Designing an antibody Fv against the exodeoxyribonuclease 7 small subunit

The target, the small subunit of bacterial exodeoxyribonuclease 7: MTKKKQVSSFEQNLKRLEEISEKLESEEIGLDDAIELFEKGVKLSKSCLATLKNAELKITELKKDLSDFSDDEDDELDE

The starting Fv: VH: EVQLVESGGGLVQPGGSLRLSCAASGFTIKLYDIHWVRQAPGKGLEWVAATDILLSYKTYADSVKGRFTISADTSKNTAYLQMNSLRAEDTAVYYCAREEKVAPNAFEYWGQGTLVTVSS VL: DIQMTQSPSSLSASVGDRVTITCRASQSIVNLLAWYQQKPGKAPKLLIYSASSLQSGVPSRFSGSRSGTDFTLTISSLQPEDFATYYCQQDFSYPTFGQGTKVEIK

This is the structural model for those sequences.
């Protein structure tokens, strides 16, 4: 039986950022609460960007390897 | 200065309950995830639970799910771990910890720990 | 669960030695790994986060590196205060720790 993959900290932090964004768009938000949410959002964004930067470098390496291998097999997706 | 101080540990019989407290100073716990990590005597570290107080997220290790509840009182800048249905294998020093600034789930600050002993 | 297999479980070394401790993750965790030092009766102290980022106040003789799912903590020249137990911990998902490596004086 395949083990269920755990939700990564990146995926969790994206969900937390979405909730922060929703709360910041609320007309009920006060100034102090907005400042706290914004600070947390900046912290989470920095974490997510660091993870994306690492993943982007890996994807670029893989795309180069894949392009070198399969350039001769362009798809048939013409209009 | 950032400090975390645990309290509430002690001796309890199997099936009993305890509530641990983690009093924070030098920062606002509402802005950071607070975690509990335990260490059985002579053993390694085991993560137990975490809370995102601002967004009301709570997560638990499988070994404690359904028995332990993490919570916080932001007016007291204090987090709590309610431990129910305690078992001998829950015997450990319990630490609370604050996450690193940009690496959630990496722990920059730790309390001194509080000992929980579950024994007949 | 993400298993962290740490090796060796213990080692003996002399002051001035280069010490290397490894952790292997059971799946990809990107670079999301931390290293801690723990002395008897004390809480763990964060040394390295994100595989290779040195925590503020940690001496530069400590370094971390990654090769795929293999992670290494290196102490370039062991000092008397470095005799302790070291733990790796993944922070890719809910945290899990290696079993620890005890560094003892030879």
């Amino acid at each position: 039986m395949t083990k269920k993959k755990q939700v990564s900290s990146f995926e969790q932090n994206l969900k937390r950022l979405e909730e922060i964004s929703e709360k910041l768009e609320s007309e009920e938000i006060g100034l102090d609460d907005a400042i706290e949410l914004f600070e947390k959002g900046v912290k989470l964004s920095k974490s997510c960007l660091a993870t994306l930067k690492n993943a982007e470098l890996k994807i670029t390496e893989l795309k180069k390897d894949l392009s070198d291998f399969s350039d001769d097999e362009d798809d048939e997706l013409d209009e | 200065e950032v400090q975390l101080v645990e309290s509430g540990g002690g001796l309890v019989q199997p099936g009993g309950s305890l509530r641990l407290s983690c009093a924070a100073s030098g920062f606002t716990i509402k802005l950071y995830d607070i975690h509990w990590v335990r260490q059985a005597p002579g053993k390694g570290l085991e993560w137990v639970a975490a809370t995102d107080i601002l967004l009301s997220y709570k997560t638990y290790a499988d070994s404690v799910k359904g028995r332990f509840t993490i919570s916080a009182d932001t007016s007291k800048n204090t987090a709590y771990l309610q431990m129910n249905s305690l078992r001998a294998e829950d015997t450990a020093v319990y630490y609370c910890a604050r996450e690193e600034k940009v690496a959630p789930n990496a722990f920059e600050y730790w309390g001194q720990g509080t000992l929980v002993t579950v024994s007949s | 669960d993400i298993q962290m297999t740490q090796s060796p479980s213990s080692l003996s070394a002399s002051v001035g030695d280069r010490v290397t401790i490894t952790c292997r993750a059971s799946q990809s965790i990107v670079n999301l790994l931390a290293w801690y030092q723990q002395k008897p009766g004390k809480a763990p102290k964060l040394l390295i986060y994100s595989a290779s980022s040195l925590q503020s106040g940690v001496p530069s003789r400590f370094s971390g590196s990654r090769s795929g799912t293999d992670f290494t903590l290196t102490i370039s020249s062991l000092q008397p205060e470095d005799f302790a137990t070291y733990y790796c911990q993944q922070d890719f998902s809910y945290p899990t720790f290696g079993q620890g490596t005890k560094v003892e004086i030879k």

HC and LC mark residues of the antibody's heavy and light chains, numbered sequentially along each chain. Residues with neither prefix belong to the target. All structures and binding changes here are computed, and none comes from a laboratory measurement.

The site is largely helical and mixes charged side chains with hydrophobic ones. In the starting model, HC Asp33 and HC Asp52 form salt bridges with target Arg16 and Lys40, while HC Glu99 pairs with Lys43 and HC Lys30 with Glu36. HC Leu54, HC Leu55 and HC Tyr57 of CDR-H2 lie against a surface that includes Arg16, Glu19, Ile20 and Leu37. The light chain reaches the stretch from Gln6 to Ser9, as well as Asn54. Each candidate is built on the best design so far, called the reference, and compared with it.

1. For binding to the target, HC Leu54His is predicted to be harmful. The leucine rests against target Leu37 and Lys40, whereas the histidine variant yields no reliable model of the complex. A polar ring is probably a poor partner for this aliphatic surface. The starting design remains the reference.

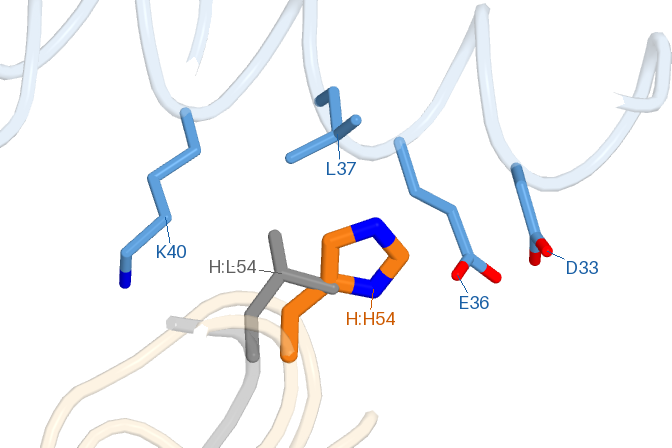
HC Leu54His near target Asp33, Glu36, Leu37 and Lys40, with the old side chain gray, the new one orange and the target's residues blue. Throughout, dashed lines are the polar contacts of just the one model drawn; the text counts only contacts that most of the models share.

2. The expected effect on affinity of HC Leu31Tyr is beneficial. Leucine contacts only target Glu36. Tyrosine keeps that contact and also reaches target Asp33, lying against it and forming a hydrogen bond. A longer side chain with a donor at its tip appears to suit this acidic patch, and the candidate becomes the reference.

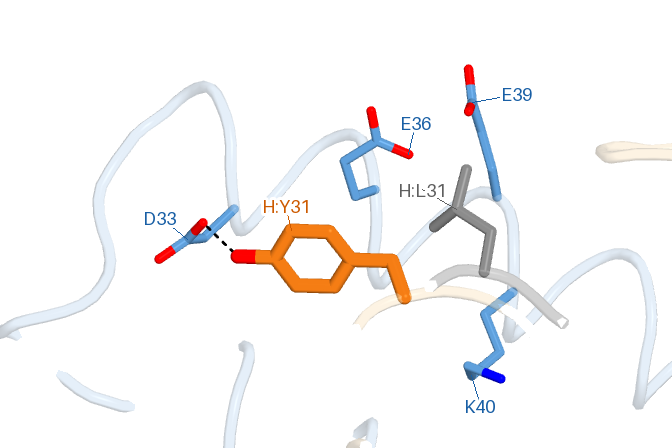
HC Leu31Tyr beside target Asp33, Glu36, Glu39 and Lys40.

3. With HC Tyr31Phe, HC Leu55Asp, HC Tyr57Phe and LC Phe92Trp applied, predicted binding is greatly reduced. The two tyrosines lose the hydroxyls that bond to target Asp33 and Glu19, and a charge replaces the leucine beside Ile20. LC Phe92, which in this reference lies on Thr51 and Asn54, is enlarged. No dependable complex emerges, and this candidate alone cannot apportion the loss.

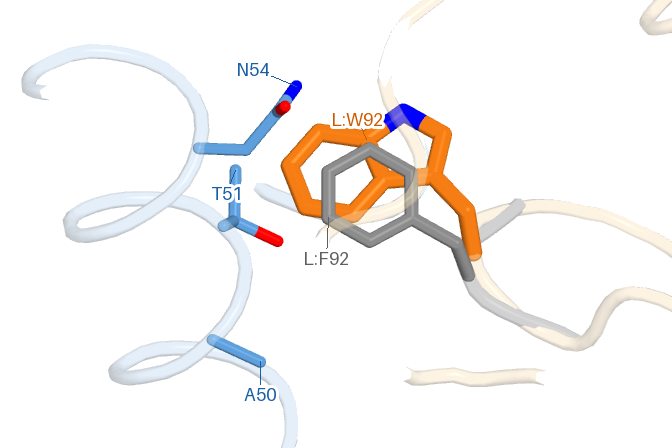
LC Phe92Trp with target Ala50, Thr51 and Asn54.

4. Think of HC Tyr57Phe by itself as a neutral replacement for modelled binding. The hydrogen bond to Glu19 disappears, but the ring stays against Gln12, Lys15 and Arg16. Elsewhere HC Lys30 gains a salt bridge to target Asp33, HC Asp52 and HC Leu55 close on Lys40, and LC Leu32 leaves Ala50. The hydroxyl seems dispensable, but with no clear gain the reference stays.

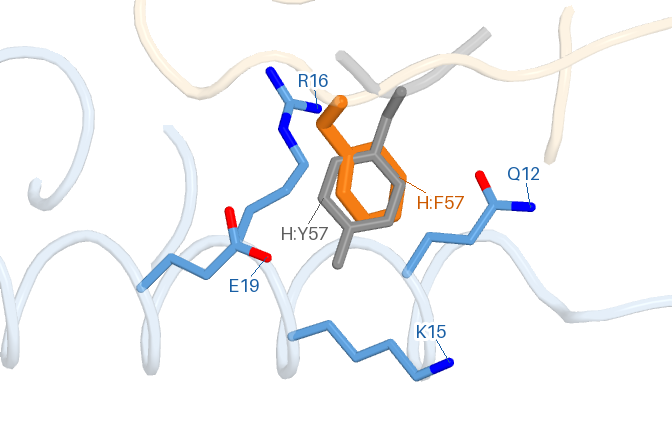
HC Tyr57Phe among target Gln12, Lys15, Arg16 and Glu19.

5. For binding to the target, the combination of HC Tyr31Lys, HC Leu55Ile, HC Glu99Ala and LC Leu32Asp is computed to be harmful. It removes the ring at target Asp33 and the salt bridge to Lys43, reshapes the side chain on Ile20, and puts a charge where leucine meets Ala50. Any of these could contribute. The complex cannot be modelled with confidence, and the candidate is set aside.

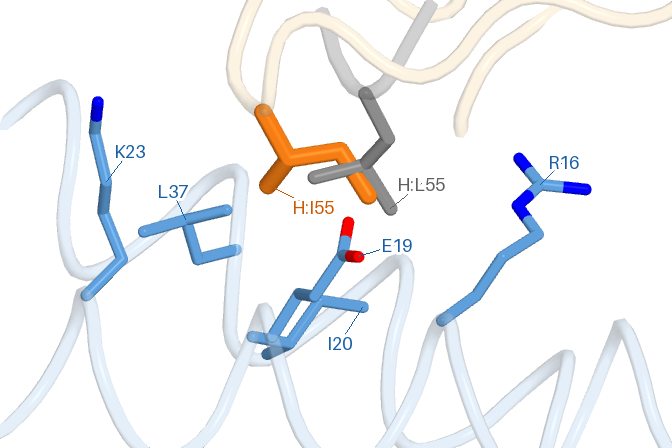
HC Leu55Ile facing target Arg16, Glu19, Ile20, Lys23 and Leu37.

6. The predicted effect on affinity of HC Tyr57Asp is strongly detrimental, and no trustworthy complex results. Aspartate might seem a natural partner for Lys15 and Arg16, but it gives up the broad face that covers them and brings a negative charge near Glu19. Since phenylalanine is tolerated, the ring is likely what this position needs.

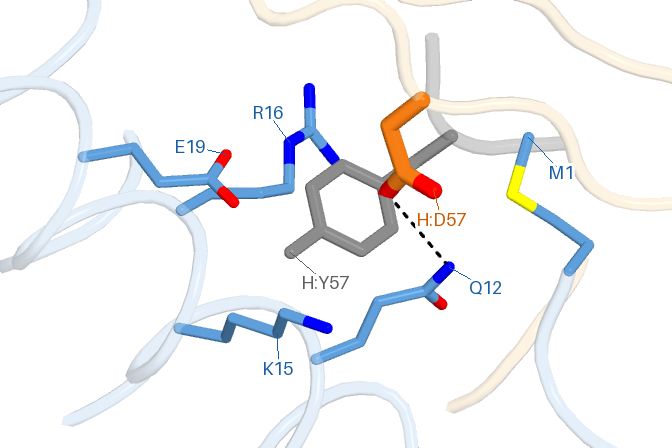
HC Tyr57Asp with target Gln12, Lys15, Arg16 and Glu19.

7. With HC Asp33Glu and HC Glu100Gln applied, binding to the target is presumably reduced. In the reference, HC Asp33 bridges Arg16 and Lys40, while HC Glu100 makes a backbone hydrogen bond with Lys43. The variant has no well-defined placement. An extra methylene may push the carboxylate out of register with its partners, although the two replacements are not tested apart.

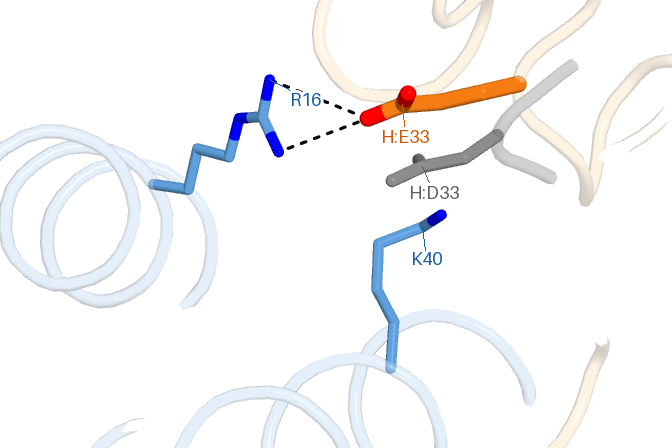
HC Asp33Glu next to target Arg16 and Lys40.

8. Think of HC Leu55Asp alone as a large downgrade to predicted binding. Leucine nestles against Ile20, Arg16 and Lys23, and with aspartate the model finds no convincing fit. Despite their charged tips, arginine and lysine have long hydrocarbon stems, so the patch probably behaves as a hydrophobic one. This replacement could by itself account for the loss in candidate 3.

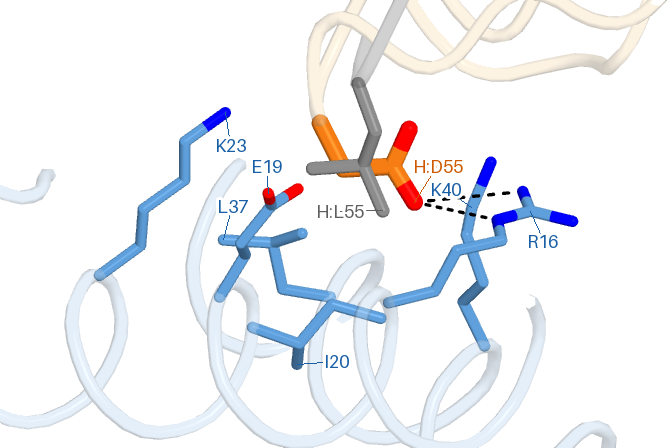
HC Leu55Asp amid target Arg16, Glu19, Ile20, Lys23, Leu37 and Lys40.

9. For binding to the target, LC Ser93Asp is expected to be beneficial. Serine only grazes target Ser9, whereas aspartate hydrogen bonds to it. The neighboring LC Tyr94 gains a hydrogen bond to the Val7 backbone and a contact with Ser8, though LC Leu32 loses Ala50. The carboxylate plausibly helps anchor CDR-L3 to this end of the target. The candidate becomes the reference.

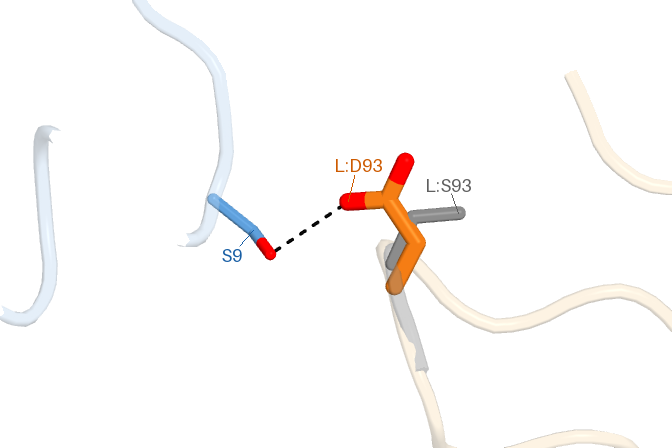
LC Ser93Asp at target Ser9.

10. The computed effect on affinity of HC Asp33Asn with HC Glu100Asp is detrimental. Salt bridges from HC Asp33 to Arg16 and Lys40 give way to a hydrogen bond with Lys40, while HC Asp100 preserves the backbone bond to Lys43. HC Leu55 picks up Lys40, and LC Tyr94 slips off Ser8. The lost charge is the likeliest cause, though it is not isolated. The reference is unchanged.

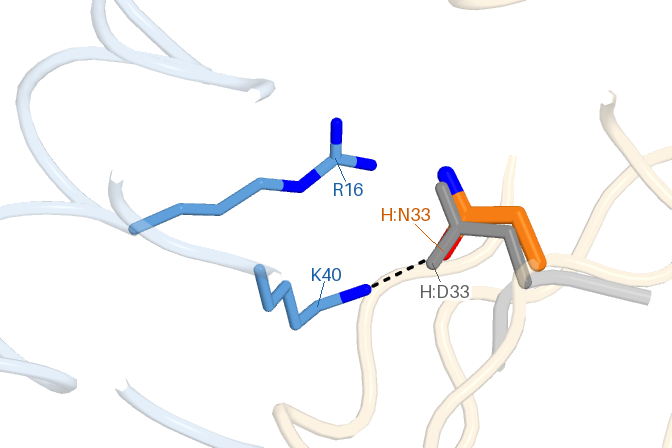
HC Asp33Asn alongside target Arg16 and Lys40.

11. With HC Asp33Phe, HC Asp52Glu, LC Ser28Leu and LC Asp93Gly applied, modelled binding falls sharply. Both aspartates serving Arg16 and Lys40 are altered, and the light chain gives up side chains that hydrogen bond to Asn54 and Ser9. No credible complex is obtained, perhaps because so many polar anchors are disturbed together.

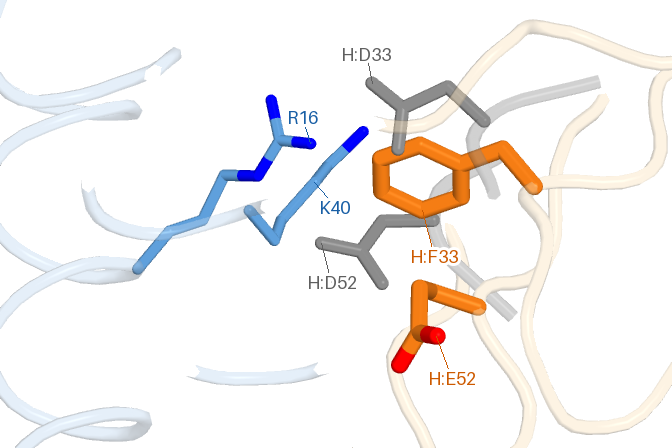
HC Asp33Phe and HC Asp52Glu with target Arg16 and Lys40.

12. Think of HC Tyr31Arg, HC Asp33Gln, HC Tyr57Leu and HC Lys58Leu together as a major downgrade to expected binding. Two contacting rings and the charge facing Arg16 and Lys40 are removed, while HC Lys58 has only a glancing contact with Gln12 to lose. The variant's position on the target is uncertain, and no single replacement can be blamed.

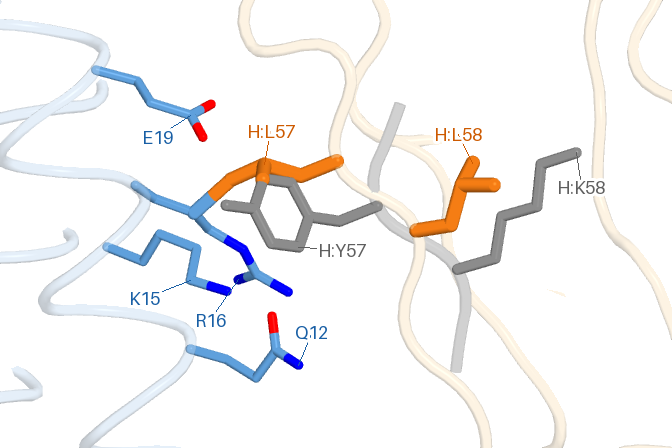
HC Tyr57Leu and HC Lys58Leu near target Gln12, Lys15, Arg16 and Glu19.

13. For binding to the target, the set of HC Tyr31Arg, HC Asp52Lys, HC Glu99Trp and HC Val102Asn is predicted to be very harmful. Lysine puts a positive charge where aspartate pairs with Arg16 and Lys40, which should be repulsive. The tyrosine on target Asp33 and the salt bridge to Lys43 also go, whereas the valine merely brushes Lys43 and Lys46. No reliable complex is available to separate these effects.

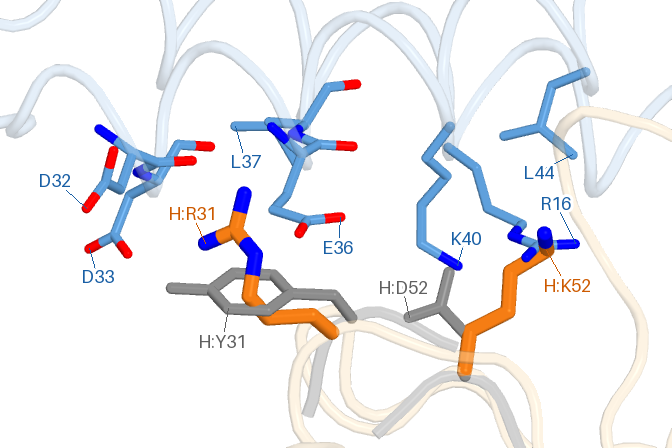
HC Tyr31Arg and HC Asp52Lys, overlaid on the earlier design's pose, with target Arg16, Asp33, Glu36 and Lys40.

14. The expected effect on affinity of HC Tyr57Phe with HC Ala103Val is beneficial. Phenylalanine again keeps Gln12, Lys15 and Arg16 while releasing Glu19, and the gains at target Asp33 and Lys40 seen in candidate 4 recur. Alanine at HC position 103 scarcely reaches Lys43, and valine makes no consistent target contact. The contacts therefore do not explain why this pair helps when phenylalanine alone, on an earlier reference, does not. Both replacements are carried forward.

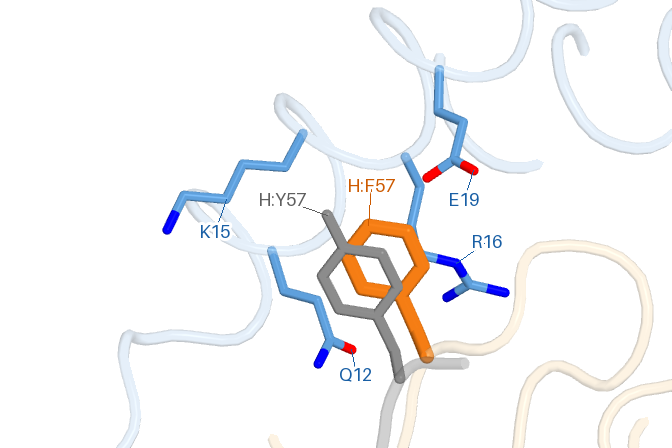
HC Tyr57Phe against target Gln12, Lys15, Arg16 and Glu19.

15. With HC Tyr31Arg, LC Ser28Glu, LC Val30Glu and LC Asp93Glu applied, binding to the target is presumably much reduced. Arginine could in principle pair with target Asp33 or Glu36, but it sacrifices the ring that lies on them. Two glutamates arrive near the uncharged Asn54, and the third lengthens the side chain bonded to Ser9. The model gives no secure placement, so the cause stays unresolved.

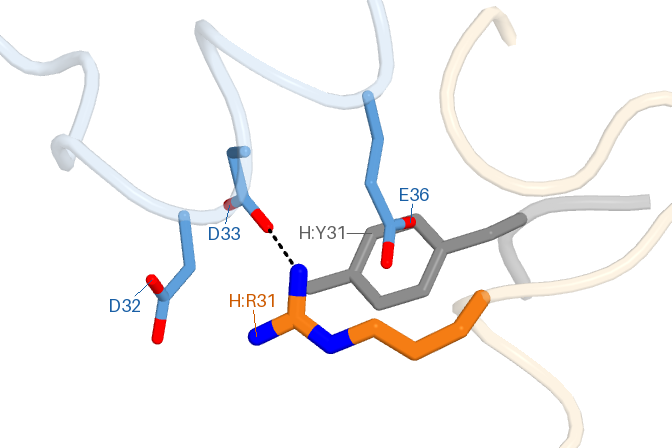
HC Tyr31Arg by target Asp32, Asp33 and Glu36.

16. Think of HC Leu54Met, HC Glu100Met, HC Pro104Val and LC Phe92Leu together as an upgrade to predicted binding. HC Met54 keeps Leu37 and adds target Asp33, and HC Val104 extends proline's contact with Lys43 to Leu44 and Ser47. HC Met100 retains the backbone bond to Lys43, suggesting that the acid there is unnecessary. LC Leu92 stays on Thr51 but loses Asn54 and a backbone bond to Ser9, and HC Leu55 leaves Lys40. Broader nonpolar packing may outweigh these losses, but the credit belongs to the set, which is kept whole.

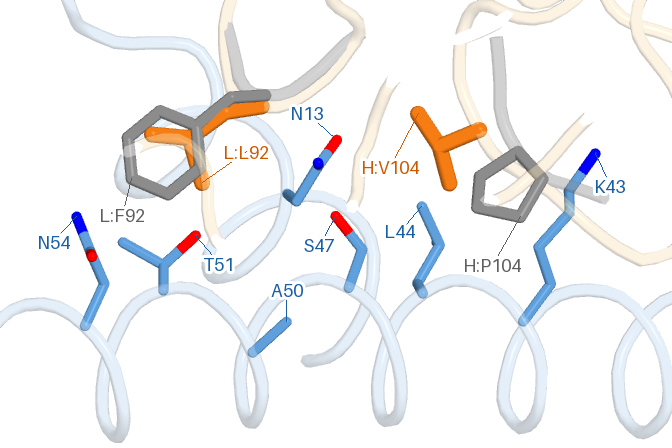
LC Phe92Leu and HC Pro104Val with target Lys43, Leu44, Ser47, Thr51 and Asn54.

Candidate 16 is the best design overall. It carries HC Leu31Tyr, HC Leu54Met, HC Tyr57Phe, HC Glu100Met, HC Ala103Val, HC Pro104Val, LC Phe92Leu and LC Ser93Asp. Its predicted binding is far better than that of the starting Fv, although the modelled interface is only moderately certain.

The final Fv: VH: EVQLVESGGGLVQPGGSLRLSCAASGFTIKYYDIHWVRQAPGKGLEWVAATDIMLSFKTYADSVKGRFTISADTSKNTAYLQMNSLRAEDTAVYYCAREMKVVVNAFEYWGQGTLVTVSS VL: DIQMTQSPSSLSASVGDRVTITCRASQSIVNLLAWYQQKPGKAPKLLIYSASSLQSGVPSRFSGSRSGTDFTLTISSLQPEDFATYYCQQDLDYPTFGQGTKVEIK

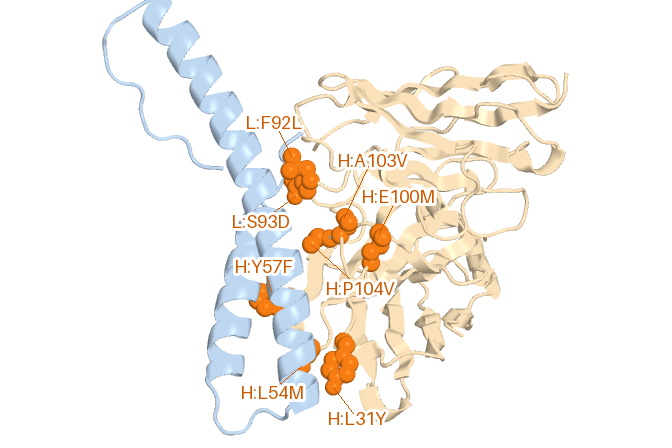
The whole final complex, with the target pale blue, the binder pale orange and the side chains that differ from the start as orange spheres.

The predictions favor a binder that meets this target's charges precisely and covers the surfaces between them. Target Arg16 and Lys40 are best served by aspartates at HC positions 33 and 52, and Lys43 by HC Glu99, although these positions are only ever varied alongside others. The acidic patch at target Asp33 and Glu36 favors tyrosine at HC position 31, with HC Lys30 and HC Lys101 supplying salt bridges nearby. Ser9 favors a short acceptor, LC Asp93, with LC Tyr94 lying along the adjacent loop.

The rest of the modelled interface is largely packing: leucine at HC position 55 on Ile20, an aromatic ring at HC position 57 over Lys15 and Arg16, and a flexible nonpolar side chain at HC position 54 on Leu37. HC Val104 on Leu44 and LC Leu92 on Thr51 fit as members of a group. The predictions disfavor histidine at HC position 54, combinations that neutralize, lengthen or reverse the paired aspartates, and, most clearly, aspartate at HC position 55 or 57, however inviting the nearby positive charges look.